# Editing a helical minibinder against a Pseudomonas DUF1983 protein

The target was a DUF1983 domain-containing protein from Pseudomonas. Its site combined a helix-loop-helix segment and neighbouring strands, with hydrophobic side chains bordered by charged ones.

Target sequence: MPMTIQAFILMDKNGVIIGRVDPIQLTPKIQGKFSPTTEFSKYKPIFSELEHAANNMLLSHADEIEKKIDAMDFYATRDDQPEKKLKFKRLQIMGGEAIFEPQQVLHDKLIQQ

Starting 75-residue binder: GVPIEERWKYYRKISDIKDKLKEEYPDVSEELFYIILEKVYQELVKEGIPPDEETIKEKFEEYLEKAKEFVKELQ

Folding the sequences together gives this model.
């Protein structure tokens, strides 16, 4: 379901599209509905492991998984600016939503909530 | 408490504050830090207490103080 023209396309380090994020919130982090591609299937296990650790309150294990995910060097592009890579950290995909911390922050200028 | 399928929302709030707490308490060992944070997480989920930054920090400091007192008794 299309939400906005300002969607984010998530990619692995090789430039393969793994999914689309339709934002609900842009500050302090980008958060929105995650729609995976078939290419996401090879990453689904690690994100499922993260969600399981989070739901079972295993913080140390969850943090170890997040470090592994950060090392995979995922990045995003905006739907309207496909040539500009948006680097980010702490990609979490849980409950059908993605959240990540972009290098380019829009808080304070745009939205408080 | 909080249903298991909603707990990841609490994780996200705690995860956001974790790095700030590590900076504020650099002398706390990593093992003790996670033991305390997991107890905070468990309490908030069990009691259904909203996971705002002030509450997480208050509970963290409460458990940290108890842990410091226990360590003193062992030495």
């Amino acid at each position: 379901m299309p939400m906005t023209i300002q969607a984010f396309i998530l990619m692995d380090k090789n430039g393969v599209i793994i999914g689309r994020v339709d934002p609900i919130q842009l500050t302090p982090k980008i958060q929105g509905k995650f729609s995976p591609t078939t290419e996401f299937s090879k990453y689904k296990p690690i994100f499922s492991e993260l969600e399981h650790a989070a739901n079972n309150m295993l913080l140390s294990h969850a943090d170890e998984i997040e470090k592994k995910i950060d090392a995979m060097d995922f990045y995003a592009t905006r739907d309207d600016q496909p040539e500009k890579k948006l680097k980010f950290k702490r990609l979490q995909i849980m409950g059908g939503e993605a959240i990540f911390e972009p290098q380019q922050v829009l808080h304070d200028k745009l939205i408080q909530q | 408490g909080v249903p298991i399928e909603e707990r990841w929302k609490y994780y996200r709030k705690i995860s956001d504050i974790k790095d700030k707490l590590k900076e504020e308490y650099p002398d706390v060992s990593e093992e003790l830090f996670y033991i305390i944070l997991e107890k905070v997480y468990q309490e908030l989920v069990k009691e259904g207490i909203p996971p705002d930054e002030e509450t997480i920090k208050e509970k963290f400091e409460e458990y940290l103080e108890k842990a410091k007192e226990f360590v003193k008794e062992l030495q």

Binder helix 1 ran from target Asn55 across to the strands bearing Arg90, Gln92 and Met94, while helix 2 covered target Met57, Leu59 and Ser60. Every structure and binding outcome here came from computation, with no experimental measurement behind it. Each step was compared with the parent, the best design up to that point.

## Step 1. Tyr11Trp

Binder Tyr11, on helix 1, lay against target Ala54, Leu59, Ala62 and Met94 and hydrogen-bonded to Glu66. Enlarging it to tryptophan was predicted to be damaging, and the parent was kept.

The indole also reached target Leu50 and Gln92 but made no hydrogen bond to Glu66, and binder Arg12 and Ser15 lost some of their bonds to the strands. The larger ring may have displaced its neighbours.

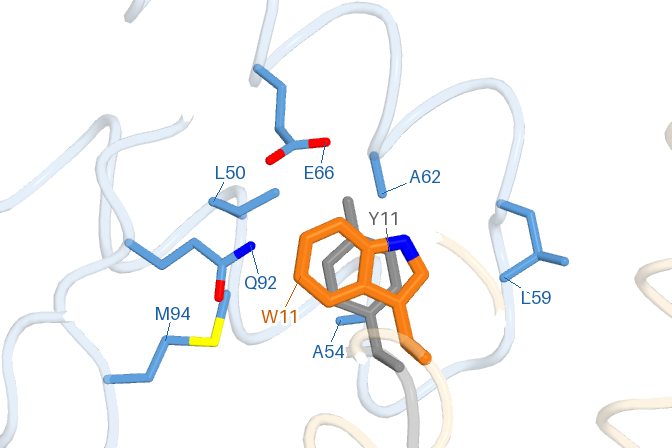
Tyr11Trp among target Leu50, Leu59, Glu66 and Met94, with the old side chain gray, the new one orange and target residues blue. These views use one predicted model apiece and draw its polar contacts as dashes; the text goes by what most predictions agree on, which may be fewer bonds.

## Step 2. Lys18Tyr

Tyrosine replaced binder Lys18, a helix 1 residue that formed a salt bridge with target Asp63. The prediction was damaging, so the edit was dropped.

Tyr18 found no lasting partner on the target. Losing a complementary charge beside this acidic helix probably accounted for the decline.

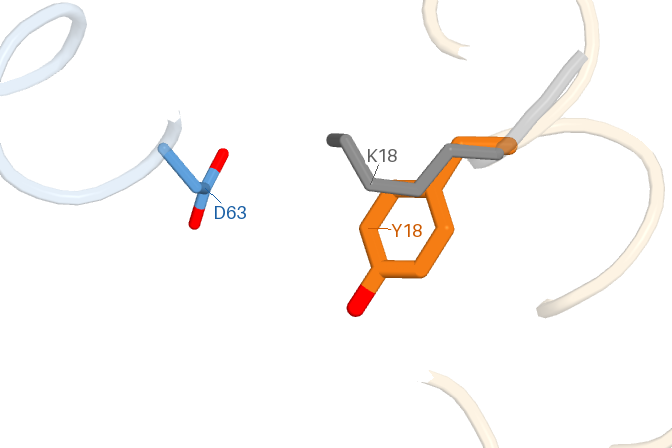
Lys18Tyr beside target Asp63.

## Step 3. Ser15Glu

On helix 1, binder Ser15 hydrogen-bonded to target Arg90 through both backbone and side chain. Glutamate here was predicted to be severely damaging and was not retained.

Glu15 formed a salt bridge with Arg90 but also sat near target Asp63 and Glu66. Repulsion from these carboxylates, perhaps together with the added bulk, apparently outweighed the new pairing.

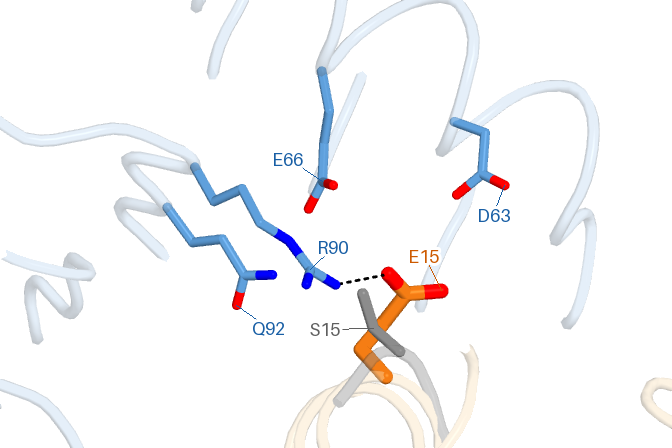
Ser15Glu with target Asp63, Glu66, Arg90 and Gln92.

## Step 4. Glu38Asp

This edit shortened binder Glu38, which extended from helix 2 to touch target Leu59 and hydrogen-bond to the backbone of Leu59 and Ser60. The parent stayed, as the change was predicted to be highly damaging.

Asp38 still touched Leu59, but the backbone bonds disappeared, as did the contact between binder Tyr34 and that leucine. With one methylene fewer, the same charge probably could not reach its partners.

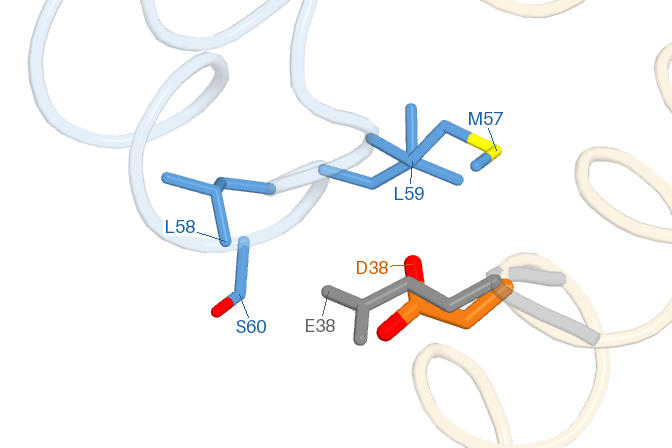
Glu38Asp beside target Met57, Leu58, Leu59 and Ser60.

## Step 5. Trp8Phe, Tyr34Asp and Glu38Tyr

Binder Trp8, on helix 1, rested against target Asn55, Met94 and Gly95. On helix 2, Tyr34 covered target Leu59, Ser60 and Asp63 and hydrogen-bonded to the last, while Glu38 held the nearby target backbone. Together the edits were predicted to be severely damaging, and all were discarded.

The binder could not be placed reliably, leaving the new contacts unknown. A smaller ring, an acid near target Asp63 and lost backbone bonds were all plausible causes, but none was isolated.

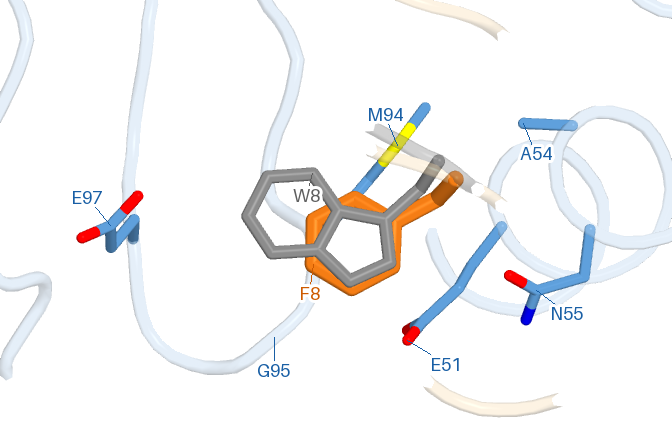
Trp8Phe with target Asn55, Met94, Gly95 and Glu97.

## Step 6. Arg7Leu, Ile14Tyr and Leu37Arg

Binder Arg7, on helix 1, leaned on target Asn55, whereas Ile14 on helix 1 and Leu37 on helix 2 only grazed target Leu59. Predicted to be strongly damaging, the combination was set aside.

Leu7 touched target Asn55 and Met57, Tyr14 made no stable contact, and Arg37 paired with target Asp63. Meanwhile, binder Tyr34 lost its hydrogen bond to Asp63 and its packing against Leu59 and Ser60. The new salt bridge may have competed with that tyrosine, although the three edits could not be separated.

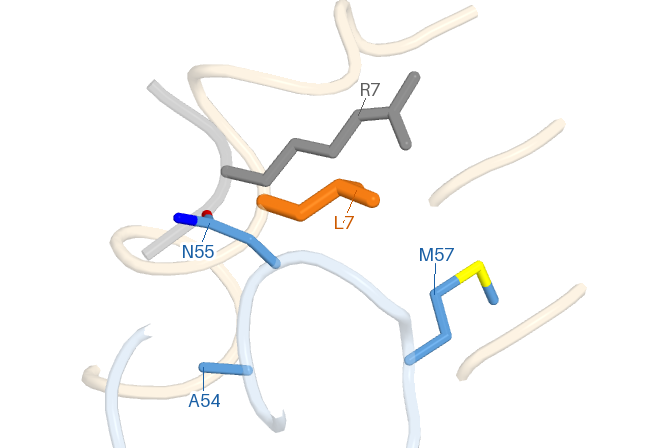
Arg7Leu near target Ala54, Asn55 and Met57.

## Step 7. Ser15Trp

Tryptophan took the place of binder Ser15, the small hydrogen-bonding partner of target Arg90. This was predicted to be highly damaging, leaving the parent unchanged.

The ring lay against target Asp63 and Glu66, but the bonds to Arg90 were gone, and binder Arg12 lost its bond to the target Glu97 backbone. Alongside step 3, this suggested that position 15 suited a small polar residue.

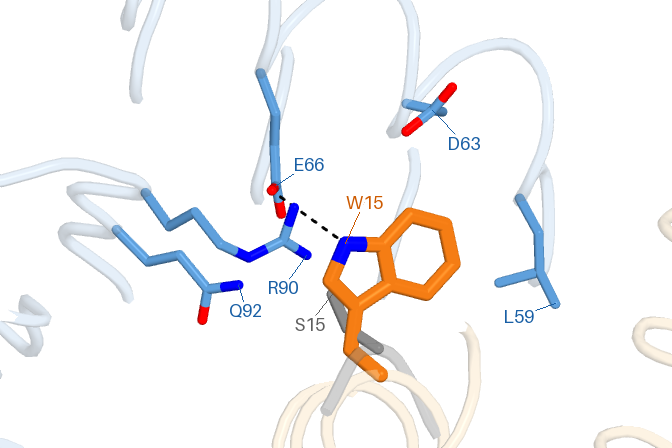
Ser15Trp among target Asp63, Glu66, Arg90 and Gln92.

## Step 8. Tyr11Val, Asp16Tyr and Tyr34Arg

Binder Tyr11 occupied the hydrophobic centre of the site, Asp16 on the same helix formed salt bridges with target Lys29 and Arg90, and Tyr34 bonded to target Asp63. Replacing all three was predicted to be severely damaging, and none was carried forward.

No dependable model of the complex emerged. The removal of two packed rings and a complementary charge could each have contributed.

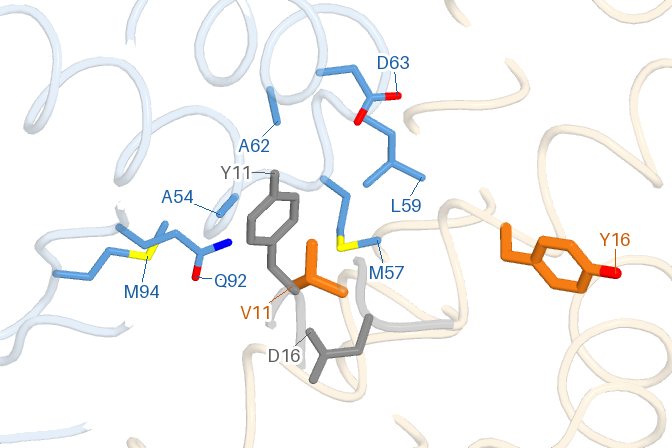
Tyr11Val and Asp16Tyr with target Ala54, Leu59, Asp63 and Met94.

## Step 9. Arg12Ile

Binder Arg12 stretched from helix 1 over the target strands, hydrogen-bonding to Gln92 and Glu97, forming a salt bridge with Glu97 and touching Ile99. Isoleucine was predicted to be advantageous, and this design became the parent.

Ile12 kept only the Ile99 contact, but binder Trp8 now reached target Glu97, and Tyr11 gained packing against target Leu50 and Glu66. A compact hydrophobic residue may have let these rings settle closer. Arginine's polar bonds may also have poorly repaid the cost of shedding water.

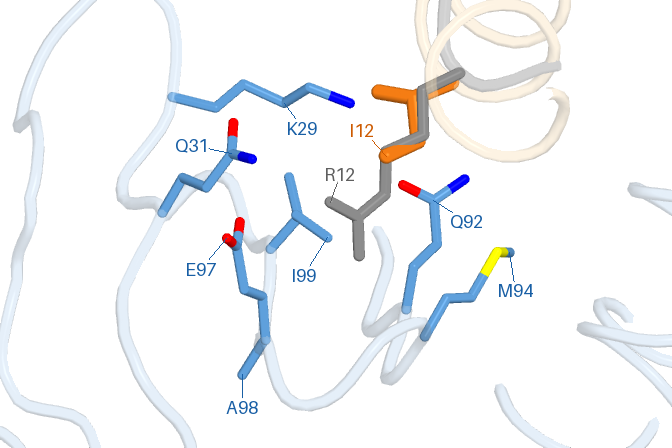
Arg12Ile facing target Gln92, Met94, Glu97 and Ile99.

## Step 10. Arg7Ile

In the new parent, binder Arg7 touched target Asn55 and Met57. Its replacement by isoleucine was predicted to be tolerated, with essentially no change, and was not adopted.

Ile7 touched only Asn55, while binder Ile4 lost its packing and Trp8 its backbone bond to that residue. New contacts elsewhere with target Gln92, Leu59 and Leu58 may have offset these losses.

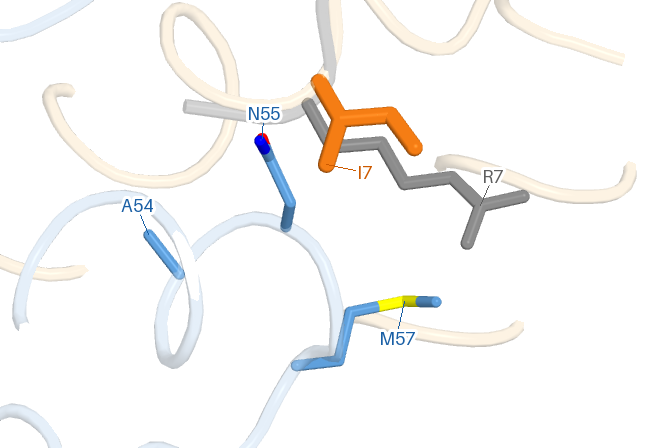
Arg7Ile beside target Ala54, Asn55 and Met57.

## Step 11. Arg7Glu, Tyr11Phe and Glu38Met

These edits reversed the charge of binder Arg7 beside target Asn55, removed the Tyr11 hydroxyl bonded to target Glu66, and replaced the Glu38 carboxylate bonded to the target Leu59 backbone. The set was predicted to be strongly damaging and was dropped.

The binder's placement became uncertain. Losing two polar anchors at once was a possible explanation, though no reliable contacts could confirm it.

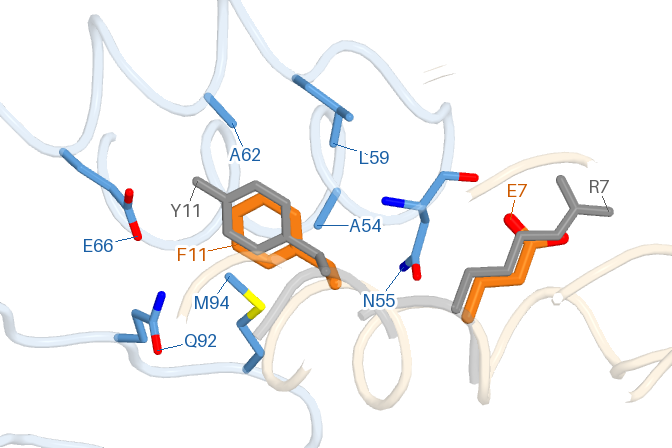
Tyr11Phe and Arg7Glu with target Asn55, Leu59, Glu66 and Met94.

## Step 12. Ile4Ser, Arg7Ser and Tyr11Val

Three helix 1 side chains were shortened: binder Ile4 and Arg7, both against target Asn55, and Tyr11, between target Leu59 and Met94. A severely damaging outcome was predicted, so the parent stood.

Modelling gave no trustworthy arrangement of the pair. Helix 1 had probably lost too much packing surface, with each edit's share unresolved.

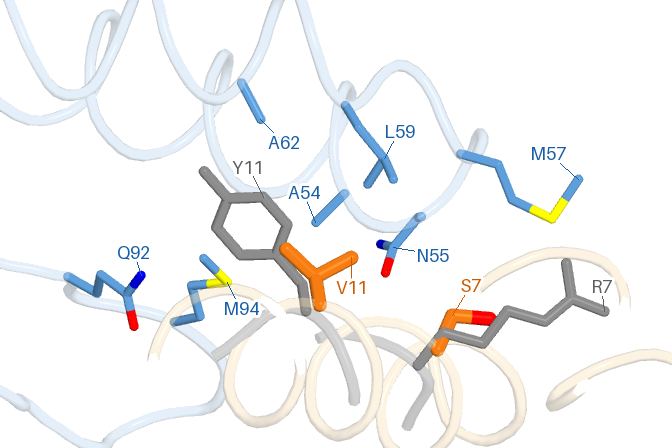
Tyr11Val and Arg7Ser near target Asn55, Met57, Leu59 and Met94.

## Step 13. Glu6Gln, Arg7Lys and Tyr11Leu

Along helix 1, binder Glu6 brushed target Asn55, Arg7 met target Asn55 and Met57, and Tyr11 filled the central patch. The three edits were predicted to be highly damaging and were not kept.

Again the complex could not be modelled with confidence. Leucine lacks tyrosine's ring and hydroxyl, making position 11 a reasonable but unproven suspect.

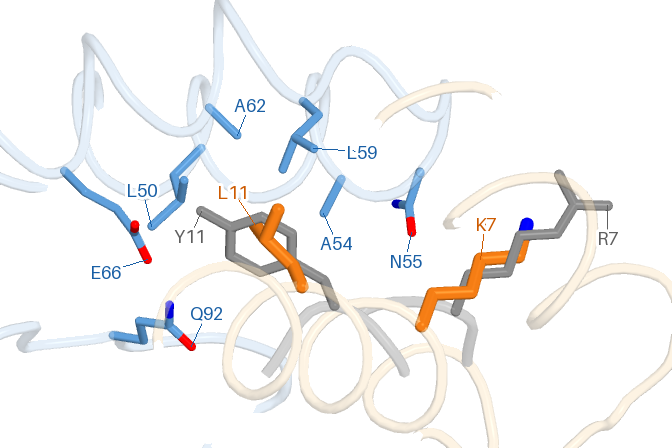
Tyr11Leu and Arg7Lys among target Leu50, Asn55, Leu59 and Glu66.

## Step 14. Ile12Ser, Asp19Thr and Tyr34Phe

Binder Ile12 contacted target Ile99, Asp19 on helix 1 formed a salt bridge with target Arg90, and Tyr34 hydrogen-bonded to target Asp63. This combination was predicted to be damaging, and the parent remained.

Ser12 traded its packing for a hydrogen bond to target Gln92, Thr19 scarcely reached Arg90, and Phe34 kept the ring contacts without the hydrogen bond. Binder Asp16 and Glu30 also lay near target Glu101 and Asp63, respectively. Several lost interactions and some repulsion probably added up.

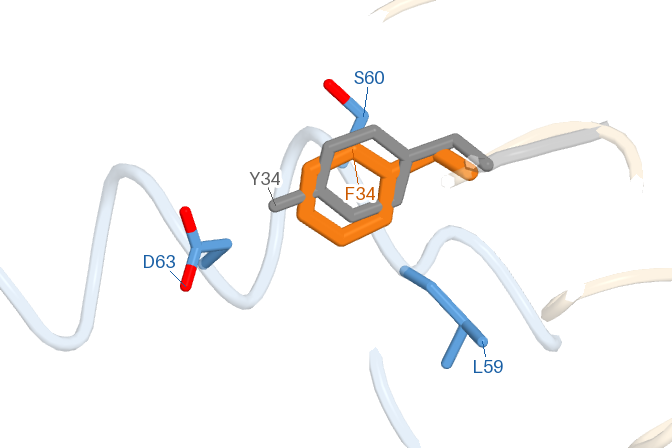
Tyr34Phe beside target Leu59, Ser60 and Asp63.

## Step 15. Arg7His, Tyr41Met and Gln42Phe

Binder Arg7 on helix 1 and Tyr41 and Gln42 on helix 2 all touched target Met57. Tyr41 also contacted target Leu59 and bonded to the Ala54 backbone. The edits were predicted to be advantageous, and all three entered the parent.

His7 hydrogen-bonded to the target Asn55 backbone and, like Met41 and Phe42, lay against Met57. The other Tyr41 contacts vanished, and binder Leu37 no longer touched target Leu59. A more hydrophobic enclosure for Met57 and the new bond may have more than compensated, but no single edit could be credited.

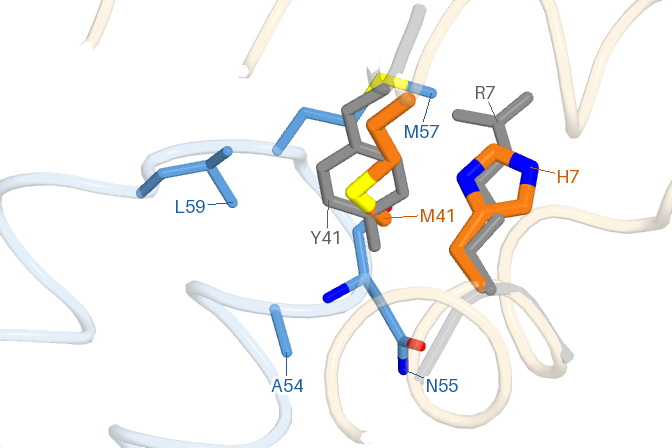
Arg7His and Tyr41Met with target Ala54, Asn55, Met57 and Leu59.

## Step 16. Phe42Met

Methionine replaced binder Phe42, which rested on target Met57. The exchange was predicted to be tolerated but neutral, so phenylalanine stayed.

Met42 kept the same contact, suggesting that this position did not require an aromatic ring.

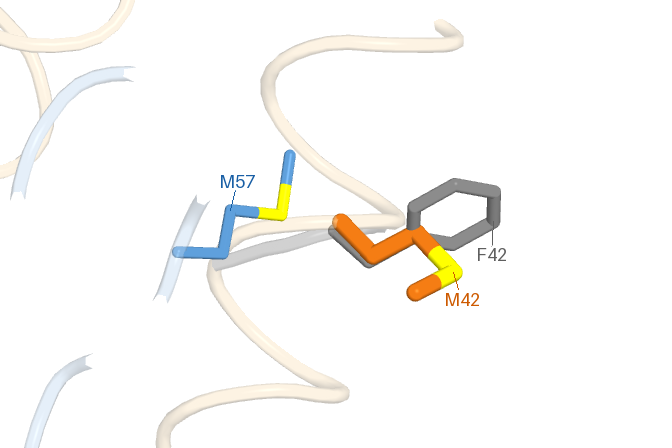
Phe42Met next to target Met57.

## Final design

The best design came from step 15 and carried Arg7His, Arg12Ile, Tyr41Met and Gln42Phe. It was predicted to bind better than the starting design, with a confidently modelled interface.

Final sequence: GVPIEEHWKYYIKISDIKDKLKEEYPDVSEELFYIILEKVMFELVKEGIPPDEETIKEKFEEYLEKAKEFVKELQ

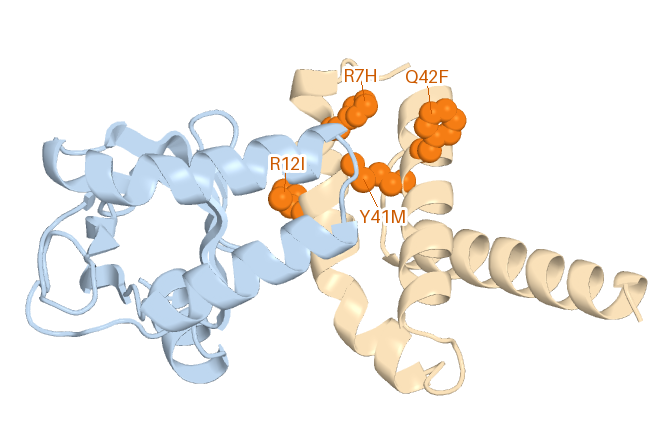
The final complex, with the target pale blue, the binder pale orange and side chains differing from the start as orange spheres.

## What the target wanted from a binder

On binder helix 1, the predictions favored Tyr11, with its ring between target Leu59 and Met94 and its hydroxyl at Glu66. Every design replacing it fared worse, although only tryptophan was tested alone. Beside it, Trp8 covered target Met94, and hydrophobic Ile12 outperformed arginine over target Ile99. Small, polar Ser15 and positive Lys18 suited the charged border.

On helix 2, the favored design kept Tyr34 bonded to target Asp63 and the full length of Glu38 beside target Leu59. Hydrophobic residues at binder positions 41, 42 and 45 surrounded target Met57 together with His7, and positions 7 and 42 allowed some variation.

The predictions argued against bulk or negative charge at binder position 15, shortening Glu38, removing the Lys18 charge, and replacing several anchors together. New salt bridges did not rescue designs that also introduced repulsion or disturbed existing contacts.